This site on the bacterial peptide methionine sulfoxide reductase MsrB poses a problem of mixed chemistry. It is built mostly from loops, where aromatic rings lie among charged side chains and stretches of serine and glycine. An 82-residue minibinder has to meet all of these with two of its helices. Every structure and effect on binding described here comes from computation, without any experiment.

Target sequence: MRDTDEKVVKSDAEWRKELTPEQYAVTRKAATERPFTGEYLYNKEKGVYACVACGLPLFSSDTKFDSGSGWPSFWDVIETGNVELRQDNSHGMRRTEAVCARCGSHLGHLFNDGPREKTGQRYCINSASLKFHEGMDI

Starting binder sequence: MSDEERLIELIEKRMNNDNLTKEEAMELLKEIFEIYEKLFPKDFDEGVEFVEEVSSYQYIGDRKKLKKVLKKFKKKAEKKLQ

In silico complex, binder last:
Amino acid sequence: MRDTDEKVVKSDAEWRKELTPEQYAVTRKAATERPFTGEYLYNKEKGVYACVACGLPLFSSDTKFDSGSGWPSFWDVIETGNVELRQDNSHGMRRTEAVCARCGSHLGHLFNDGPREKTGQRYCINSASLKFHEGMDI
Amino acid sequence: MSDEERLIELIEKRMNNDNLTKEEAMELLKEIFEIYEKLFPKDFDEGVEFVEEVSSYQYIGDRKKLKKVLKKFKKKAEKKLQ
């Protein structure tokens, strides 16, 4: 984690007030949203996906792709260091957790089965962890 | 047709059809998960892992692993039917 980024630290009670039950379950308790139900699964608009909890920009629409997985997929992050990766020691790439570097919200997982012509990565991200901000150039 | 029999049928359809479009494969997987969740509500996390594995193996083209995970879940549905 970068020491120059201010962390967002809130009590559990504060998070529960600010987040819907689903957002809270996903971001604070690492629940996985039901596949094929997420608000942004089919979103094709240009813009930025930010952390729903703290507002940190996480992904650009430019890296979003159709993976067929039932959740939004991105082949890269918007800025290095905004998404923290946590290793899962028991199995391969499906156990790499992606979290918001500023507030620690669970976002989803990183896989290495993404487009090879890009990064080869697939960030498989819960819509409930994101807030979409449509780009200024409408 | 029971939910168990329908689940088995859909899994077999996914296993035996190499000509599904991406959209057809997604819709089939969605229906499989809906029935799975109904039959195995306490096993939600296992169902999520199933969806992730099927999607990954389909995307990268690993037919062997794809069939293996589909057979595992077909077996689970068959046990429930008994």
């Amino acid at each position: 984690m970068r020491d120059t980024d201010e962390k967002v630290v809130k009590s559990d009670a504060e998070w529960r007030k600010e987040l819907t039950p689903e957002q809270y379950a996903v971001t604070r308790k690492a629940a996985t949203e039901r596949p094929f139900t997420g608000e942004y699964l089919y979103n094709k608009e240009k813009g930025v996906y930010a952390c729903v909890a703290c507002g940190l920009p996480l992904f650009s629409s430019d890296t979003k792709f159709d993976s067929g997985s039932g959740w939004p997929s991105f082949w890269d992050v918007i800025e290095t260091g905004n998404v923290e990766l946590r290793q899962d020691n028991s199995h391969g790439m499906r156990r790499t957790e992606a979290v918001c570097a500023r507030c620690g919200s669970h976002l989803g997982h990183l896989f290495n089965d993404g487009p090879r012509e890009k990064t080869g990565q697939r960030y498989c991200i819960n819509s409930a962890s994101l807030k979409f901000h449509e780009g200024m150039d409408i | 047709m029971s939910d168990e029999e329908r689940l088995i049928e859909l899994i077999e359809k996914r296993m035996n059809n190499d000509n599904l479009t991406k959209e057809e494969a997604m819709e089939l997987l969605k229906e499989i998960f809906e029935i799975y969740e109904k039959l195995f509500p306490k096993d939600f996390d296992e169902g999520v892992e199933f969806v992730e594995e099927v999607s990954s193996y389909q995307y990268i083209g690993d037919r062997k692993k794809l069939k293996k995970v589909l057979k595992k879940f077909k077996k689970k549905a068959e046990k429930k039917l008994q």

Each round edits the binder and compares the result with the template, the best design so far. Binder positions 22 to 37 lie on helix 2, and 44 to 60 on helix 3.

## Round 1

Introducing lysine 22 to leucine and methionine 26 to arginine raises the predicted affinity. Lys22 hydrogen-bonds to the backbone of target Asp66, whereas Leu22 rests against Asp66 and Gly68. Arg26 keeps methionine's contacts with target Phe36, Tyr42 and Gly68 and adds a salt bridge to Asp66. Either edit could account for the gain, and both enter the template.

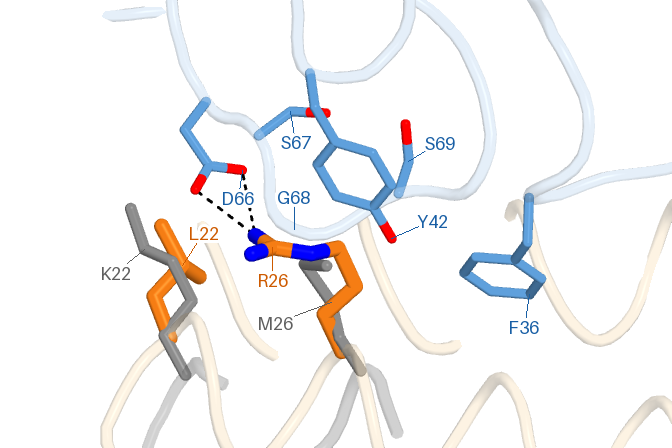
Lysine 22 to leucine and methionine 26 to arginine near target Phe36, Tyr42 and Asp66, with old side chains gray, new ones orange and target residues blue. Throughout, dashed lines are the polar contacts of just the one model drawn; the discussion ignores those that don't recur across predictions.

## Round 2

Serine 55 to leucine: probable large impairment. Ser55 sits against target Ser69, in a glycine-rich loop. The variant yields no reliable bound arrangement, which suggests too little room for leucine.

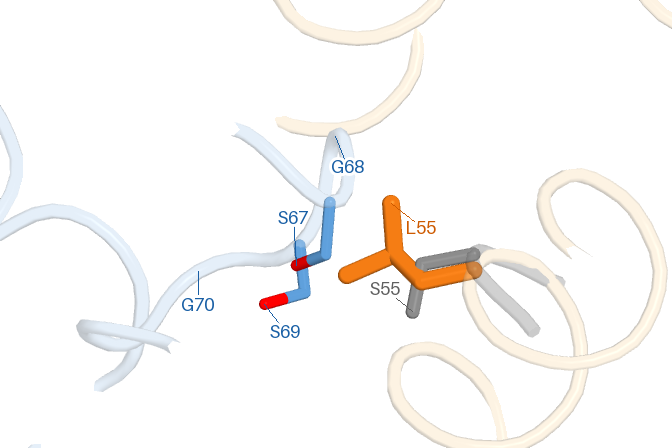
Serine 55 to leucine, laid onto the template's pose, beside target Ser67 to Gly70.

## Round 3

The variant with serine 55 to lysine and tyrosine 59 to phenylalanine falls far below the template in predicted binding. Ser55 meets target Ser69, and Tyr59 meets Phe65, Ser67 and Gly114, but the model cannot place the variant with confidence. Round 2 casts suspicion on the longer side chain at 55.

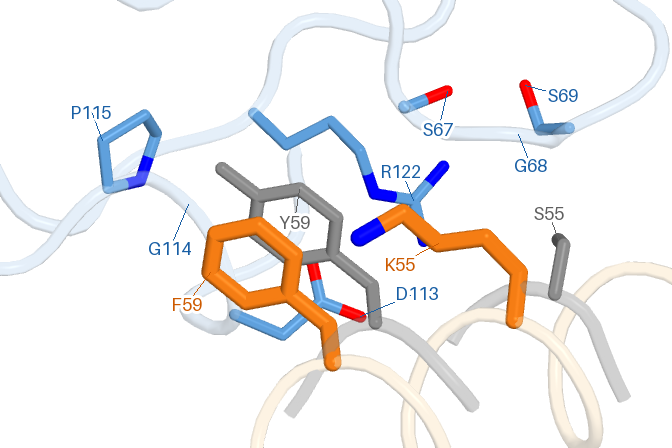
Serine 55 to lysine and tyrosine 59 to phenylalanine near target Ser67, Ser69 and Gly114.

## Round 4

Introducing glutamate 49 to histidine and serine 55 to phenylalanine sharply lowers the predicted affinity. His49 touches target Met93, as glutamate does. Phe55 reaches beyond target Ser69 to Phe36 and Gly68, but binder Arg26, Leu29 and Phe44 each lose a contact. The ring may wedge the surfaces apart.

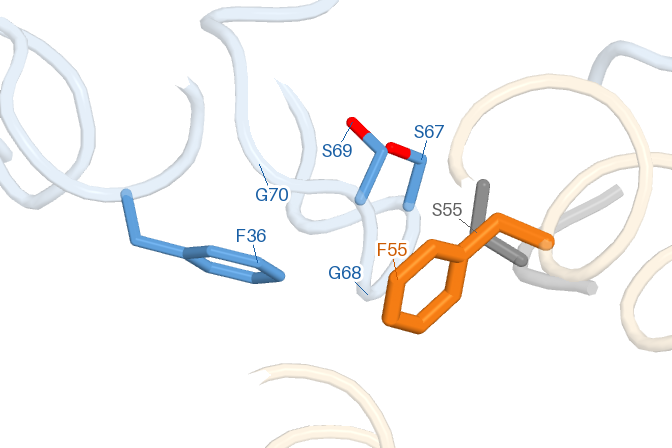
Serine 55 to phenylalanine beside target Phe36, Gly68 and Ser69.

## Round 5

Glutamate 37 to aspartate with glutamate 52 to tyrosine: probable wash. Asp37 preserves the salt bridge to target Arg34. Tyr52 stays on target Trp71 and trades a salt bridge with Arg95 for packing against Phe111 and Cys124, perhaps an even exchange. Neither edit is kept.

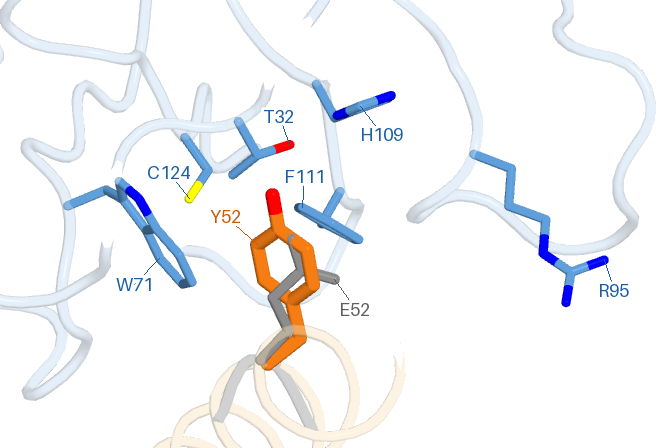
Glutamate 52 to tyrosine among target Trp71, Arg95, Phe111 and Cys124.

## Round 6

With leucine 22 to lysine and arginine 26 to leucine, modelled binding trails the template badly. Lys22 only grazes target Asp66, where leucine covers Asp66 and Gly68. Leu26 retains target Phe36 but gives up Tyr42, Gly68 and the salt bridge. Together the edits appear to release the target's Asp66 loop.

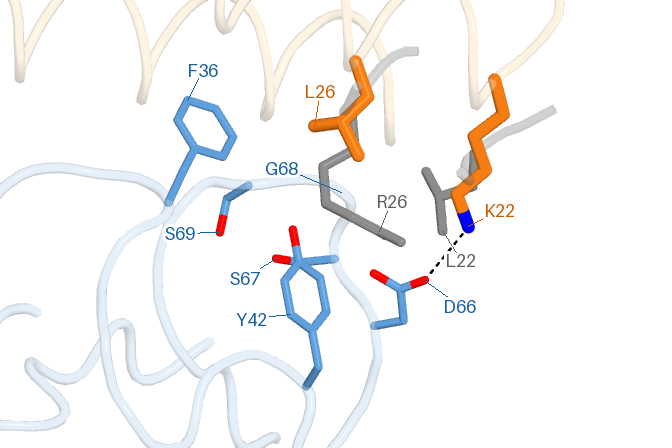
Leucine 22 to lysine and arginine 26 to leucine near target Phe36, Asp66 and Gly68.

## Round 7

Introducing glutamate 37 to lysine greatly lowers the expected affinity. The salt bridge to target Arg34 gives way to two neighboring positive charges, and binder Phe44 loses target Pro35. Repulsion is the likely cause.

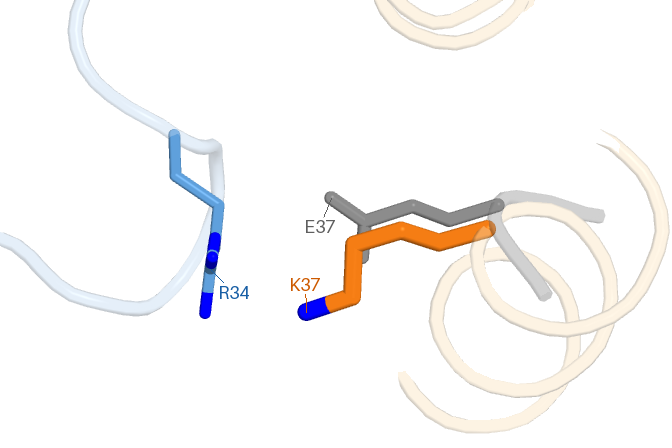
Glutamate 37 to lysine beside target Arg34.

## Round 8

Phenylalanine 44 to tyrosine with glutamate 52 to leucine: probable impairment. Tyr44 holds target Arg34 but loses Pro35. Leu52 keeps target Trp71 and adds Phe111, while the salt bridge to Arg95 passes to binder Glu49. Since position 52 seemed tolerant in round 5, the new hydroxyl at 44 is a plausible but unproven cause.

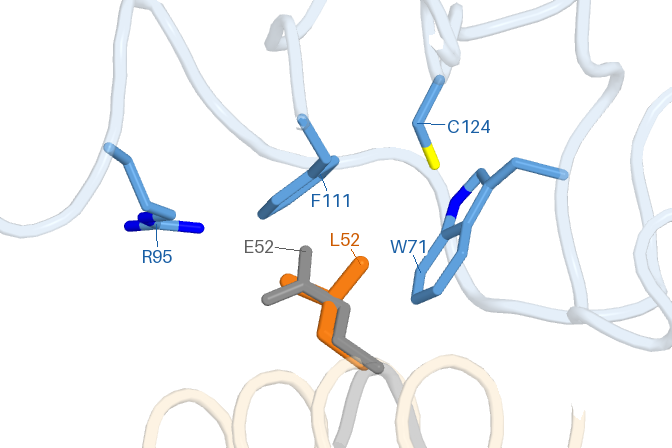
Glutamate 52 to leucine near target Trp71, Arg95 and Phe111.

## Round 9

The arginine 26 to lysine variant parallels the template in predicted binding. Lysine keeps target Gly68 and the Asp66 salt bridge while leaving Phe36 and Tyr42, so those ring contacts seem dispensable here. Arg26 stays in the template.

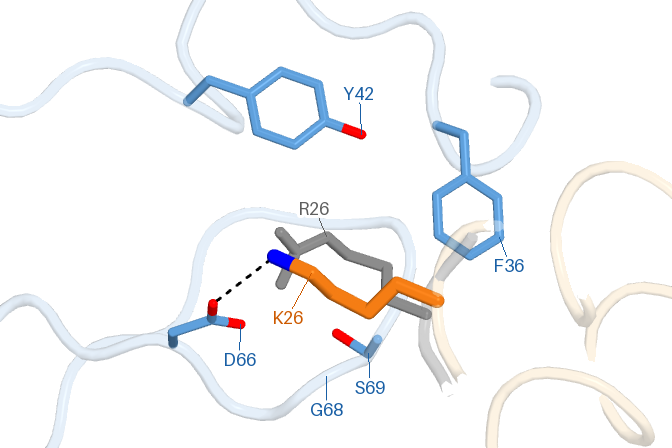
Arginine 26 to lysine near target Phe36, Tyr42, Asp66 and Gly68.

## Round 10

Introducing phenylalanine 33 to tyrosine raises the computed affinity. Phe33 touches only target Pro35, while Tyr33 spans Pro35 and Phe36. Binder Phe44 gains target Thr32, although Arg26 leaves Phe36. Fuller coverage of the target's proline and aromatic ring probably helps, and Tyr33 joins the template.

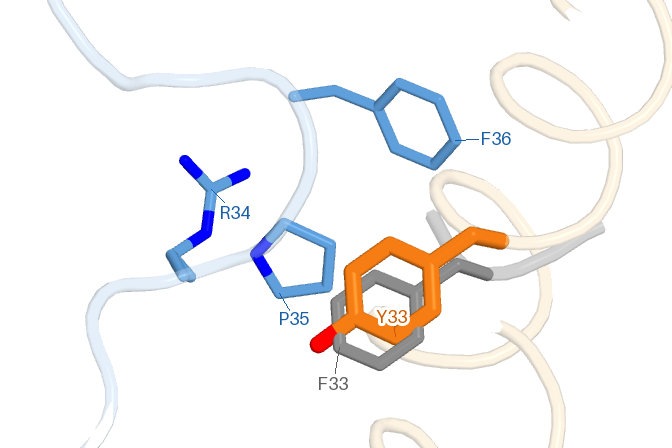
Phenylalanine 33 to tyrosine against target Pro35 and Phe36.

## Round 11

Arginine 26 to isoleucine with valine 48 to isoleucine: probable large impairment. Ile26 keeps target Gly68 but loses Tyr42 and the Asp66 salt bridge. Ile48 adds target Pro35 to valine's Thr32 and Trp71, yet binder Leu22, Glu27 and Tyr33 each lose a contact.

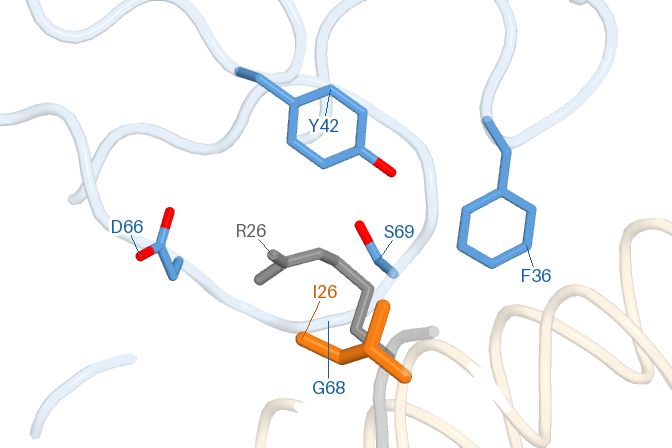
Arginine 26 to isoleucine near target Tyr42, Asp66 and Gly68.

## Round 12

The variant with arginine 26 to isoleucine alone underperforms the template in predicted binding. Again position 26 retains only target Gly68, and binder Leu22 comes away from Asp66 and Gly68. A branched hydrocarbon seems ill suited to this polar loop. The drop is smaller than in round 11, implying that Ile48 adds a cost there.

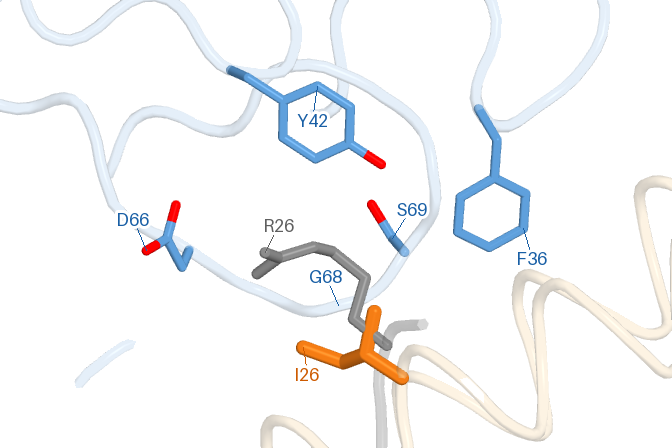
Arginine 26 to isoleucine, as a single edit, near target Asp66 and Gly68.

## Round 13

Introducing tyrosine 59 to tryptophan lowers the predicted affinity. Trp59 keeps target Phe65 and Ser67, swaps Gly114 for Pro115 and hydrogen-bonds to the Asp113 backbone. Farther off, binder Glu27 loses its hydrogen bond to target Tyr42, and Glu37 its packing on Arg34. The larger ring may shift the whole binder.

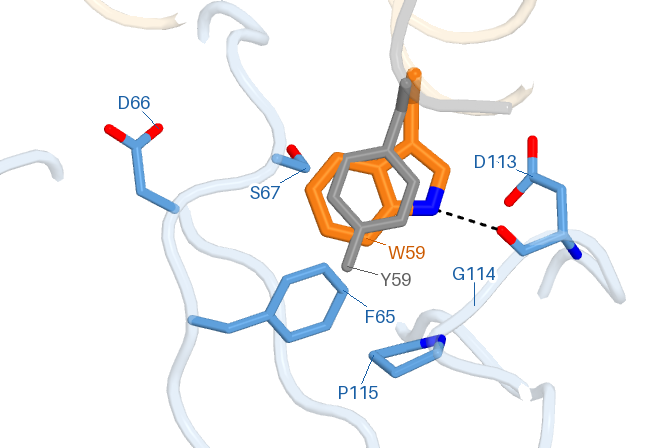
Tyrosine 59 to tryptophan among target Phe65, Ser67, Asp113 and Pro115.

## Round 14

Phenylalanine 44 to methionine: probable impairment. Phe44 lies against target Thr32 and Arg34, whereas Met44 finds no lasting partner, and binder Tyr33 loses target Phe36. A flat, rigid ring apparently fits here better than a flexible chain.

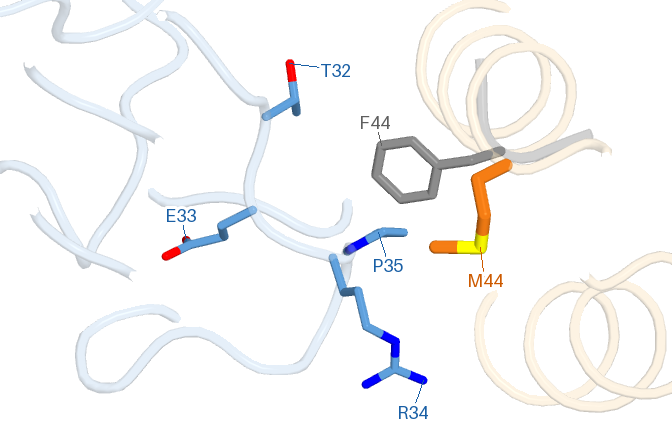
Phenylalanine 44 to methionine near target Thr32 and Arg34.

## Round 15

With tyrosine 33 to histidine and serine 56 to methionine, expected binding falls far short of the template. The smaller His33 keeps target Pro35 but misses Phe36. Met56 forfeits serine's hydrogen bond to target Asp113 and only brushes Asp113 and Arg122. Either loss could matter.

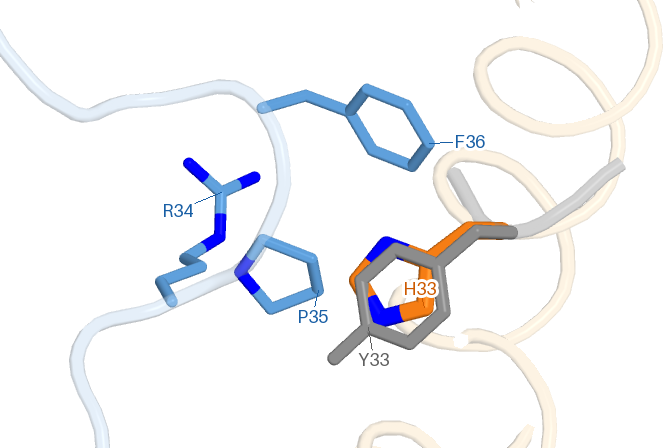
Tyrosine 33 to histidine beside target Pro35 and Phe36.

## Round 16

Introducing arginine 26 to glutamine and tyrosine 59 to phenylalanine raises the predicted affinity. Gln26 keeps target Gly68, gives up Tyr42 and the Asp66 salt bridge, and hydrogen-bonds to the Ser69 backbone. Phe59 adds target Pro115 to Phe65, Ser67 and Gly114, and binder Leu22 gains Ser67. Both edits enter the template; their separate shares are unknown, but a charge at 26 appears unnecessary.

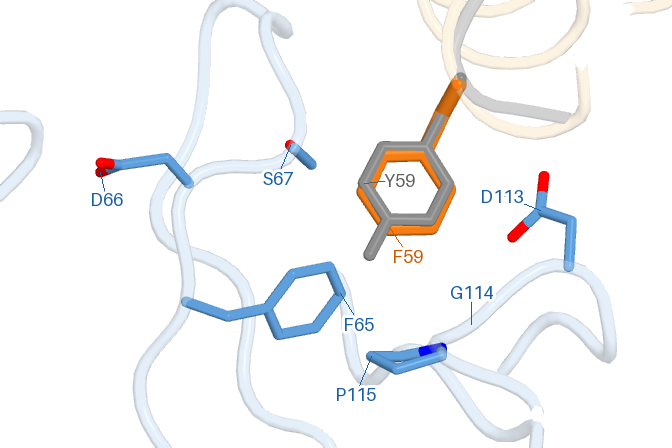
Tyrosine 59 to phenylalanine among target Phe65, Ser67, Gly114 and Pro115.

## Round 17

Leucine 22 to alanine with aspartate 45 to leucine: probable large impairment. Ala22 reaches none of leucine's partners, target Asp66, Ser67 and Gly68. Leu45 settles against target His91, which aspartate only skims. The lost packing at 22 is the likelier cause, though it is not tested alone.

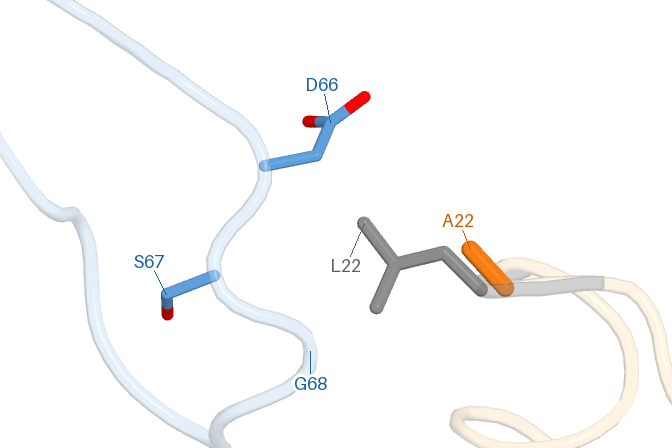
Leucine 22 to alanine beside target Asp66, Ser67 and Gly68.

## Round 18

The variant with leucine 29 to isoleucine and phenylalanine 59 to tyrosine lags far behind the template in predicted binding. Ile29, branched closer to the backbone, almost loses leucine's contact with target Phe36. Tyr59 exchanges target Pro115 for Asp113. The two effects cannot be separated.

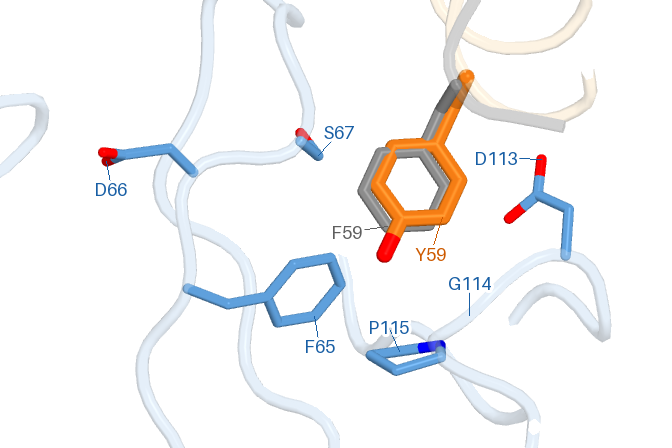
Phenylalanine 59 to tyrosine near target Phe65, Asp113 and Pro115.

## What the target wants

The best design is the round 16 template, carrying Leu22, Gln26, Tyr33 and Phe59. It has a confidently modelled interface and is predicted to bind far better than the start.

Final binder sequence: MSDEERLIELIEKRMNNDNLTLEEAQELLKEIYEIYEKLFPKDFDEGVEFVEEVSSYQFIGDRKKLKKVLKKFKKKAEKKLQ

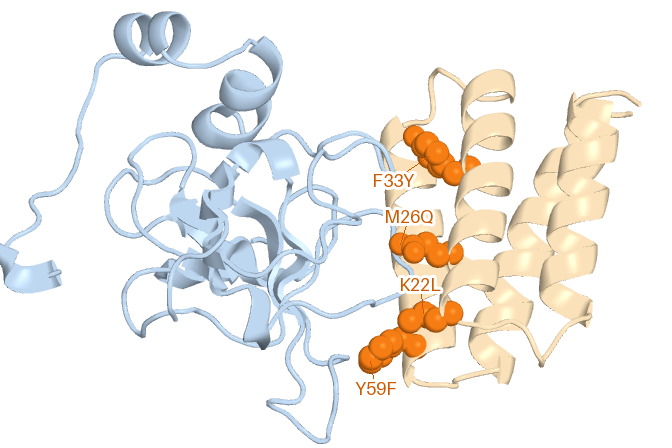
The final complex, with the target pale blue, the binder pale orange and side chains that differ from the start as orange spheres.

The predictions favor covering target Thr32 to Phe36 with binder Tyr33 and Phe44, supported by Leu29, and placing an acid at 37 opposite target Arg34. Along target Asp66 to Ser69, they favor leucine at 22, a long polar side chain at 26 and a small serine at 55. On helix 3, the preferred design has Val48 and Val51 against target Trp71, Ser56 bonded to target Asp113, and Phe59 between target Phe65 and Pro115. Position 52 appears more flexible.

The predictions disfavor bulk at 55, a positive charge at 37, isoleucine at 26, methionine at 44 and tryptophan at 59. Evidence against Leu26, Ile29, Ile48 and a shortened side chain at 22 comes only from paired edits. Throughout, a larger side chain that gains local contacts often loses others across the interface.